The surface this binder covers is a patch of strands, loops and short helical stretches, where two phenylalanines, a valine and a methionine lie among many acidic side chains. It belongs to an EF-hand domain-containing protein from Gammaproteobacteria.

The target sequence is MNTAKKYYKHPAESDLGKGNVLMEARGEKIVRQVEIYGLRVVWADATGQSDDRFALADQPLSFFDFDEDDEISAREFESAWKKARDASGTP

Our starting binder, a nanobody, is ELQLVESGGGLVQAGGSLTVSCAASGFTFSTYILGWSRQAPGKERELVAGISFRGSAEYADTVKGRFTISRDNAKNTLYLQMNSLKPEDTAMYYCARSDHYNIWSLAGVYWGQGTQVTVSG

Computed backbone of the complex, before any changes:
Amino acid sequence: MNTAKKYYKHPAESDLGKGNVLMEARGEKIVRQVEIYGLRVVWADATGQSDDRFALADQPLSFFDFDEDDEISAREFESAWKKARDASGTP
Amino acid sequence: ELQLVESGGGLVQAGGSLTVSCAASGFTFSTYILGWSRQAPGKERELVAGISFRGSAEYADTVKGRFTISRDNAKNTLYLQMNSLKPEDTAMYYCARSDHYNIWSLAGVYWGQGTQVTVSG
């Protein structure tokens, strides 16, 4: 089966304002997530999240109906992920 | 200002059909996952249907095959078509907007005032 990692970005809005959500999918499962609202960045994965209001998606990838225009590179996702982890984490 | 206003509830006989709707304003409707929840007297509120920004839907097992969720992004309106209604469907029905990508979680969800659906017989 195809278990290749795919990465997506889509406009988002929350109480933090307008921004974007970035998702890493492995097959149908969303495994990492970053949301960026200006200077505010939140992250989530299977082990936890930076903000309890912004948890990892609990629906399969197909629920979101992402198309080819929503797809982003692994490099773009990893850059956002590192920034989110650095901003929220203590060492 | 964020508003979710449900309408279309009423009294209907078992086996009947009803459509409830939700008019939304104060946010960018097309970017949100939306849903319907319900709360029967003495019970906790439960999500019955959710819909993605592009129209893919998920349903609670108790309503699958009978209810259809839909959205009209041009009119900022969410719908729930309910068929084959049962007395157990009697509840206050709430339009829900989630700030997150978790339709089965209640954290961070905004609710309207609700519309009562009563199924007799």
């Amino acid at each position: 089966m195809n278990t290749a990692k795919k990465y997506y970005k889509h406009p988002a809005e929350s109480d933090l304002g307008k921004g974007n959500v970035l998702m890493e999918a492995r097959g149908e499962k969303i495994v990492r997530q970053v949301e960026i609202y200006g200077l505010r960045v939140v992250w989530a994965d299977a082990t936890g999240q930076s903000d309890d209001r912004f948890a990892l998606a609990d629906q399969p990838l197909s629920f979101f109906d992402f198309d080819e225009d929503d797809e982003i590179s692994a490099r773009e996702f990893e850059s956002a992920w590192k920034k989110a982890r650095d901003a929220s984490g203590t060492p | 200002e964020l508003q979710l206003v449900e309408s279309g509830g009423g009294l209907v006989q078992a086996g009947g059909s009803l459509t409830v709707s939700c008019a939304a304003s104060g946010f960018t409707f097309s970017t949100y996952i939306l849903g319907w929840s319900r709360q029967a007297p003495g019970k906790e509120r439960e999500l019955v249907a959710g819909i993605s920004f592009r129209g893919s839907a998920e349903y609670a097992d108790t309503v699958k095959g009978r209810f259809t969720i839909s959205r009209d992004n041009a009119k900022n309106t969410l719908y729930l078509q309910m068929n084959s209604l049962k007395p157990e469907d009697t509840a206050m029905y709430y339009c829900a907007r989630s700030d997150h990508y978790n339709i089965w979680s209640l954290a961070g969800v905004y609710w309207g005032q609700g519309t009562q659906v009563t199924v007799s017989g």

Nobody has measured binding here: every structure and outcome comes from a structure prediction model. Numbering runs sequentially along each chain, not by an antibody scheme. Mutations are always in the binder, and each variant builds on the current lead, the best design so far.

The binder's Tyr32 hydrogen-bonds to target Glu13, its Phe53 rests on target His10 and Phe64, and its Trp104 meets target Asp58. How does predicted binding shift, if at all, with Tyr32Asn, Phe53Asn and Trp104His? It shifts downward. The model cannot place this variant reliably; perhaps shrinking three aromatics removes too much contact surface.

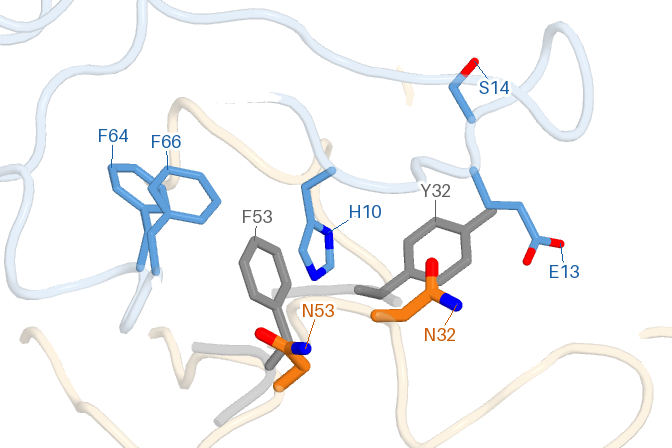
Phe53Asn and Tyr32Asn are shown with old side chains gray, new ones orange, and target residues, including His10, Glu13 and Phe64, blue. Each close-up shows one of several predicted models, with close polar atoms joined by dashes; the description keeps to bonds found in a majority of the models.

Besides Tyr32, take binder Glu58, against target Phe63, and binder His100, grazing target Arg53. Is the Tyr32His, Glu58Gln and His100Ser variant predicted to bind better, worse or the same? Better, and it becomes the current lead. His32 keeps only the backbone hydrogen bond to target Glu13, Gln58 stays on target Phe63, and Ser100 remains peripheral. Shedding a negative charge may suit this acidic surface, though no mutation is tested alone.

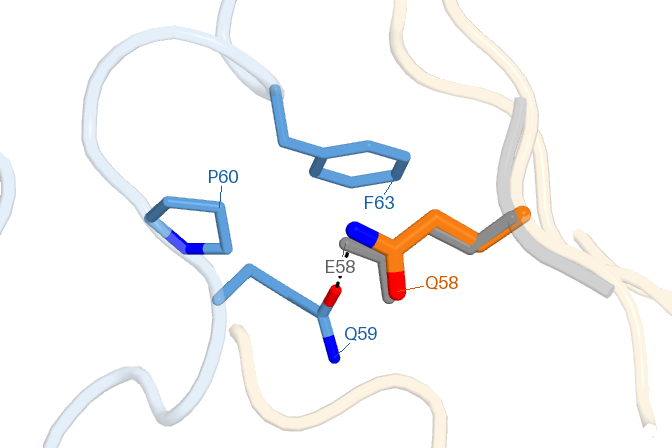
Glu58Gln appears beside target Gln59, Pro60 and Phe63.

In the binder's first loop, CDR1, Thr31 touches target His10 and Pro11, while Leu34 makes no lasting contact. Do Thr31Ile and Leu34Met cost us anything? No, predicted binding gains greatly, and both are carried forward. Ile31 also reaches target Ala12, although binder His32 loses its hydrogen bond. Broader nonpolar contact is a plausible reason, but Met34 could contribute indirectly.

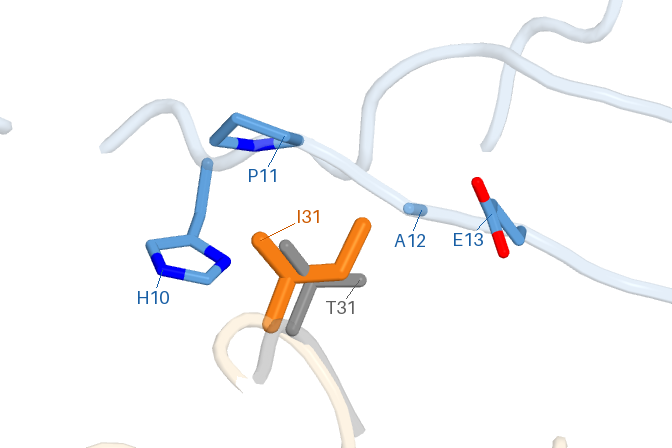
Thr31Ile appears beside target His10, Pro11 and Ala12.

In the binder's CDR3, Asp99 touches target Ser14 near the like-charged Asp15, and Trp104 brushes target Asp58 and Gln59. Where do Asp99His and Trp104Glu land relative to the current lead? Below it, in the prediction. His99 contacts target Ser14 and Phe54, but Glu104 sits near target Asp58, so we may have removed one repulsion only to create another.

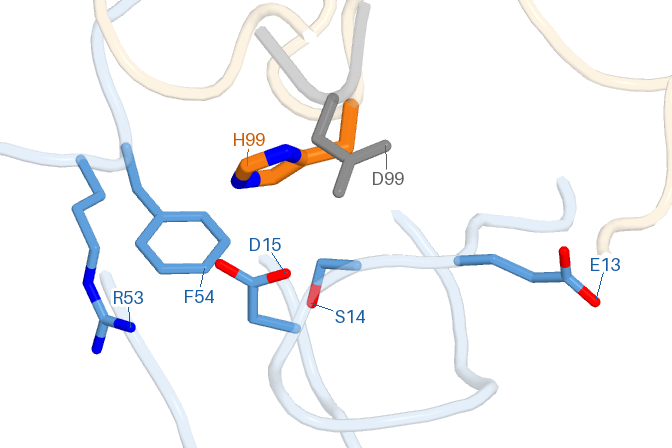
Asp99His is drawn with target Ser14, Asp15 and Phe54.

Binder Ile31 covers target His10 through Ala12, and binder His32 leans on target Glu13. Which way does modelled binding shift with Ile31Thr and His32Tyr? Sharply downward. Tyr32 hydrogen-bonds to the target backbone and binder Arg97 gains a salt bridge to target Asp15, yet Thr31 hardly reaches the surface. The added polar contacts apparently cannot replace the isoleucine's packing.

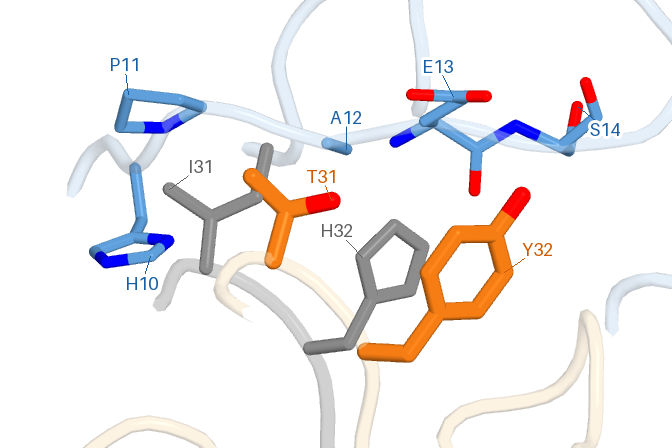
Ile31Thr and His32Tyr are drawn with target His10 through Ser14.

Binder Phe53 lies against target His10, Phe64 and Phe66, while binder Tyr101 spans target Val21, Met23, Glu35, Ala57 and Phe64. Is Phe53Arg with Tyr101Val better, worse or the same? Far worse, the model predicts. Arg53 forms a salt bridge with target Asp70 but leaves both phenylalanines, and Val101 no longer reaches target Glu35. Lost aromatic packing probably outweighs the new charge pair.

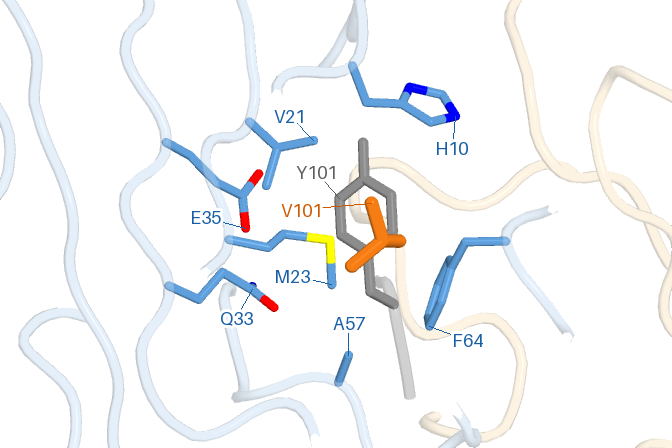
Tyr101Val is shown among target Val21, Met23, Glu35 and Phe64.

Binder Phe27 and Gly50 skim target Glu13 and Phe63 respectively, and binder Ser52 hydrogen-bonds to the target's Phe63 backbone and Asp65 side chain. Do Phe27Tyr, Gly50Pro and Ser52Asp cost us anything? Yes, some predicted binding is lost. Tyr27 has no stable contact, and Pro50 settles against target Phe63. Asp52 trades the serine's bonds for one to the backbone of target Asp65, whose nearby charge likely repels it.

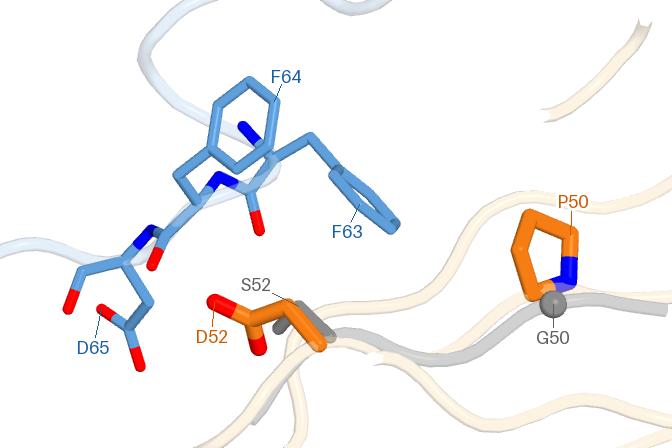
Ser52Asp and Gly50Pro appear with target Phe63, Phe64 and Asp65.

Like Ser52, binder Ser56 touches target Phe63 and hydrogen-bonds to Asp65, while binder Tyr110 just reaches target Asp15. Where does the Ser52Lys, Ser56Pro and Tyr110Arg variant land? Far below the current lead in predicted binding. No dependable arrangement emerges, so we have no contacts to read. Lysine's bulk and proline's inability to donate hydrogen bonds might both disturb the fit.

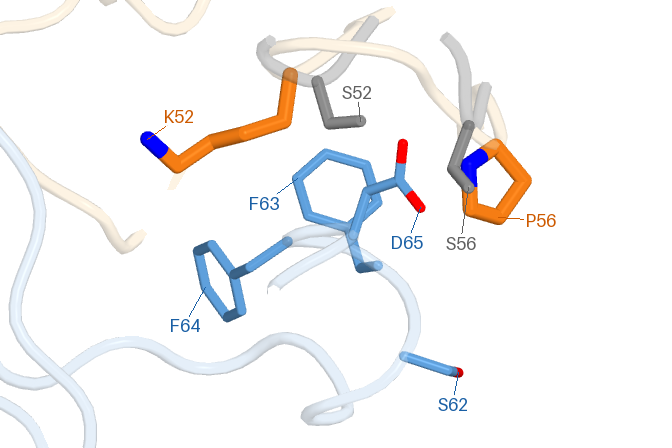
Ser52Lys and Ser56Pro are shown with target Ser62 through Asp65.

Next to Phe53 and its aromatic partners, binder Arg54 forms salt bridges with target Asp67 and Asp70. How does computed binding shift with Phe53Leu and Arg54Asn? It falls steeply. Leu53 merely grazes target His10, and Asn54 touches target Asp65 with neither salt bridge. Either loss could explain the result.

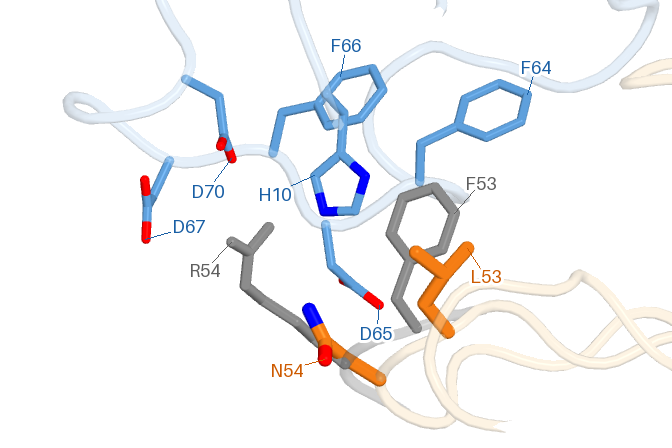
Arg54Asn and Phe53Leu are drawn with target His10, Phe64, Asp67 and Asp70.

Return to binder Ile31, on target His10 through Ala12, and add binder Val109, which has no steady partner. Is Ile31Thr with Val109Thr better, worse or the same? Much worse, by prediction. Thr31 loses target Ala12 and Thr109 stays out of contact, while binder His32 regains its hydrogen bond. Suspicion again falls on position 31, although it has not changed alone.

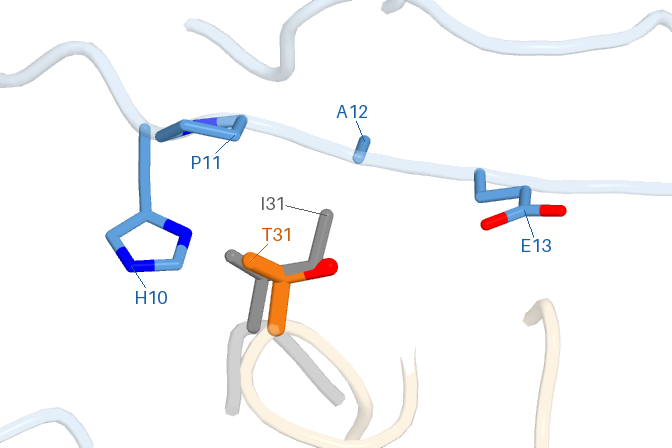
Ile31Thr is shown beside target His10, Pro11 and Ala12.

Binder Ile31 and His32 line target His10 through Glu13, and binder Tyr101 covers the patch around target Met23. Is there a cost to Ile31Thr, His32Tyr and Tyr101Pro? Yes, a large one in predicted binding. Thr31 loses contact, Tyr32 scarcely meets target Glu13, and Pro101 gives up target Glu35 and Ala57. Two loops seem to loosen at once.

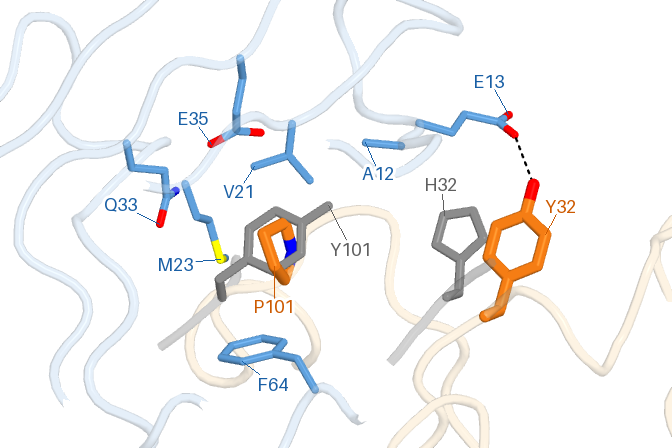
Tyr101Pro and His32Tyr appear with target Glu13, Val21, Met23 and Phe64.

Binder Ile33 sits on target Phe63 and Phe64, binder Phe53 on target His10, Phe64 and Phe66, and binder Trp104 lightly on target Asp58 and Gln59. Where do Ile33Val, Phe53Leu and Trp104Tyr land? Far below the current lead, as modelled. Val33 keeps both partners and Tyr104 rests on target Gln59, but Leu53 retains only target His10. Leucine may be a poor substitute for a ring here, though binder Ile103 also loses target Phe63.

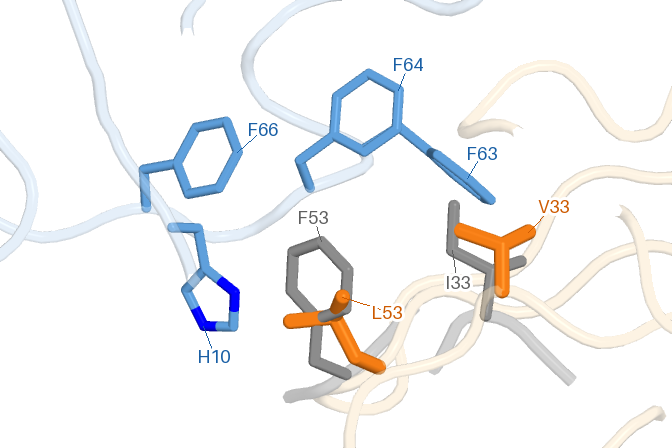
Phe53Leu and Ile33Val are drawn with target His10, Phe63, Phe64 and Phe66.

Neither Ser98 nor Val109, in the binder's CDR3, holds a steady contact with the target. How does predicted binding shift with Ser98Leu and Val109Thr? It shifts upward, and this variant becomes the current lead. Neither new residue engages the target, so contacts do not explain the gain; an effect on loop shape is one possibility.

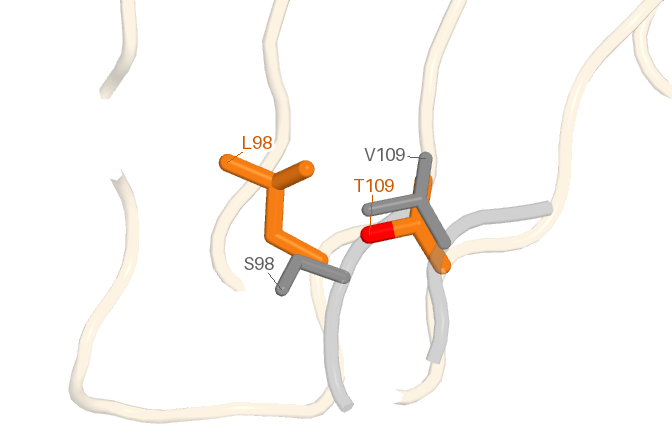
Ser98Leu and Val109Thr are shown with no target residue close enough to draw.

Binder Phe53 now touches target His10 and Phe64, while binder Tyr101 adds target Gln33 to its patch and shares a backbone hydrogen bond with target Asp58. Is Phe53Met with Tyr101Asn better, worse or the same? It is predicted to be far worse. The model finds no convincing placement, plausibly because both aromatic anchors are gone.

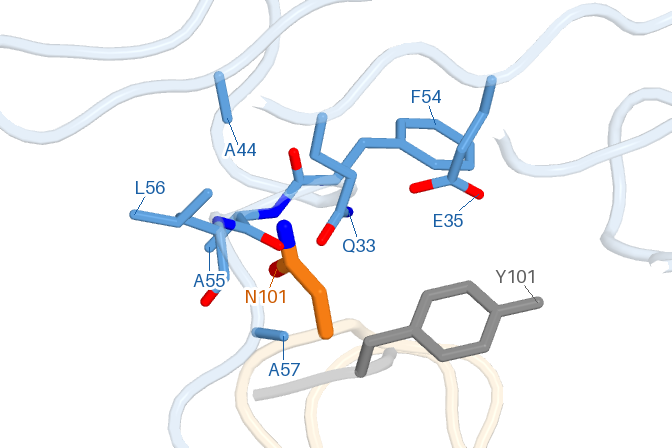
Tyr101Asn, laid onto the earlier design's pose, appears with target Gln33, Glu35 and Ala57.

Binder Ile31 contacts target Pro11 and Ala12, binder Ser52 bonds to target Phe63 and Asp65, and binder Trp104 skims target Asp58 and Gln59. Do Ile31Val, Ser52Lys and Trp104Arg cost us anything? Yes, predicted binding drops heavily. Val31 keeps both contacts and Arg104 bonds through its backbone to target Asp58. However, Lys52 loses the bond to target Asp65, and binder Phe53 and Ser56 slip off the target's phenylalanines, suggesting that lysine crowds CDR2.

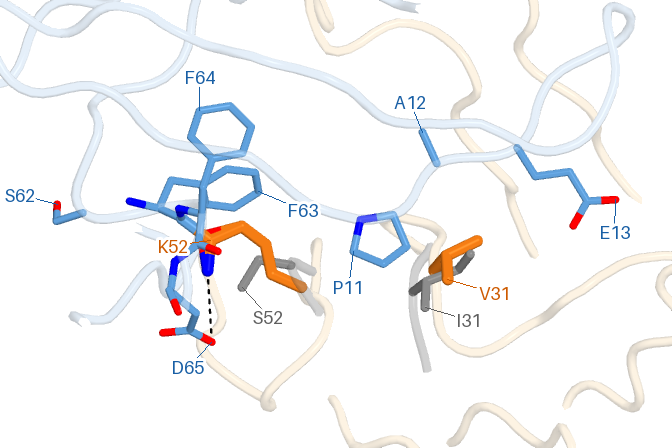
Ser52Lys and Ile31Val are shown with target Pro11, Ala12, Phe63 and Asp65.

Binder Arg97 brushes target Glu13 and Ser14, and binder Tyr101 still fills its broad patch. Where do Arg97Lys and Tyr101Arg land? Far below the current lead in computed binding. Lys97 has no lasting contact, and Arg101 keeps only target Met23 and Phe64, losing the backbone bond. A flexible, charged chain probably covers this largely nonpolar site poorly.

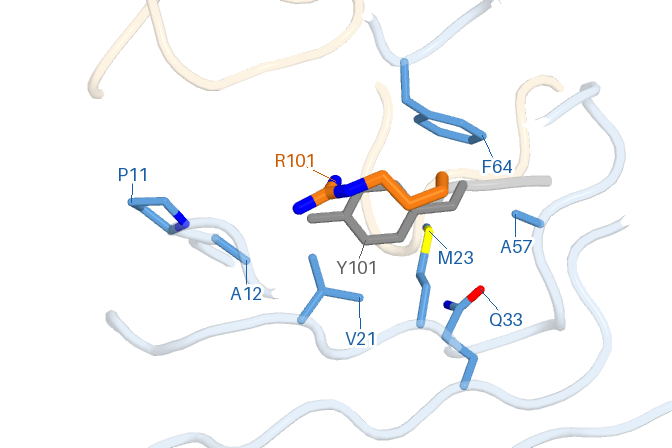
Tyr101Arg is drawn among target Val21, Met23, Ala57 and Phe64.

The best design overall carries Thr31Ile, Tyr32His, Leu34Met, Glu58Gln, Ser98Leu, His100Ser and Val109Thr. It is predicted to bind far better than the start, with a confidently modelled interface.

Its sequence is ELQLVESGGGLVQAGGSLTVSCAASGFTFSIHIMGWSRQAPGKERELVAGISFRGSAQYADTVKGRFTISRDNAKNTLYLQMNSLKPEDTAMYYCARLDSYNIWSLAGTYWGQGTQVTVSG

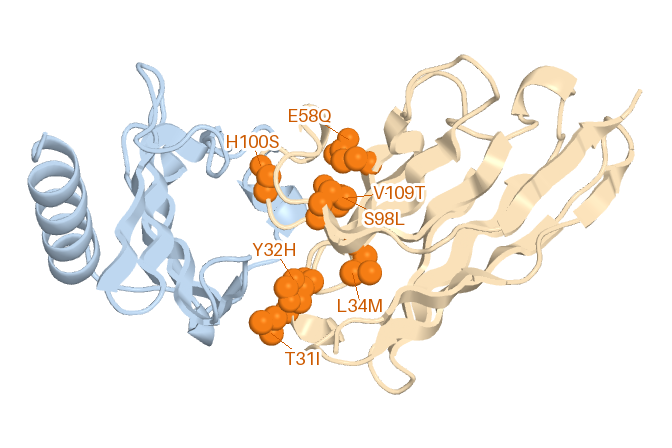
The whole final complex shows the target pale blue and the binder pale orange, with side chains that differ from the start as orange spheres.

So what does this target want from a binder? Because mutations always come in groups, our answers are inferences. The predictions favor two aromatic anchors: Phe53 against target His10 and Phe64, and Tyr101 across the patch around target Val21 and Met23. They favor isoleucine at binder position 31, over target Pro11 and Ala12, with binder Ile33 and Ile103 adding nonpolar contact at target Phe63. Along the acidic edge, they favor the binder's small hydrogen-bond donors Ser52 and Ser56 at target Asp65, and its Arg54 paired with target Asp67 and Asp70.

The predictions disfavor replacing either anchor, returning binder position 31 to threonine, putting a bulky residue at 52, or placing acids beside target Asp58 and Asp65. Even on this acidic surface, extra positive charges and hydrogen bonds do not appear to make up for lost packing.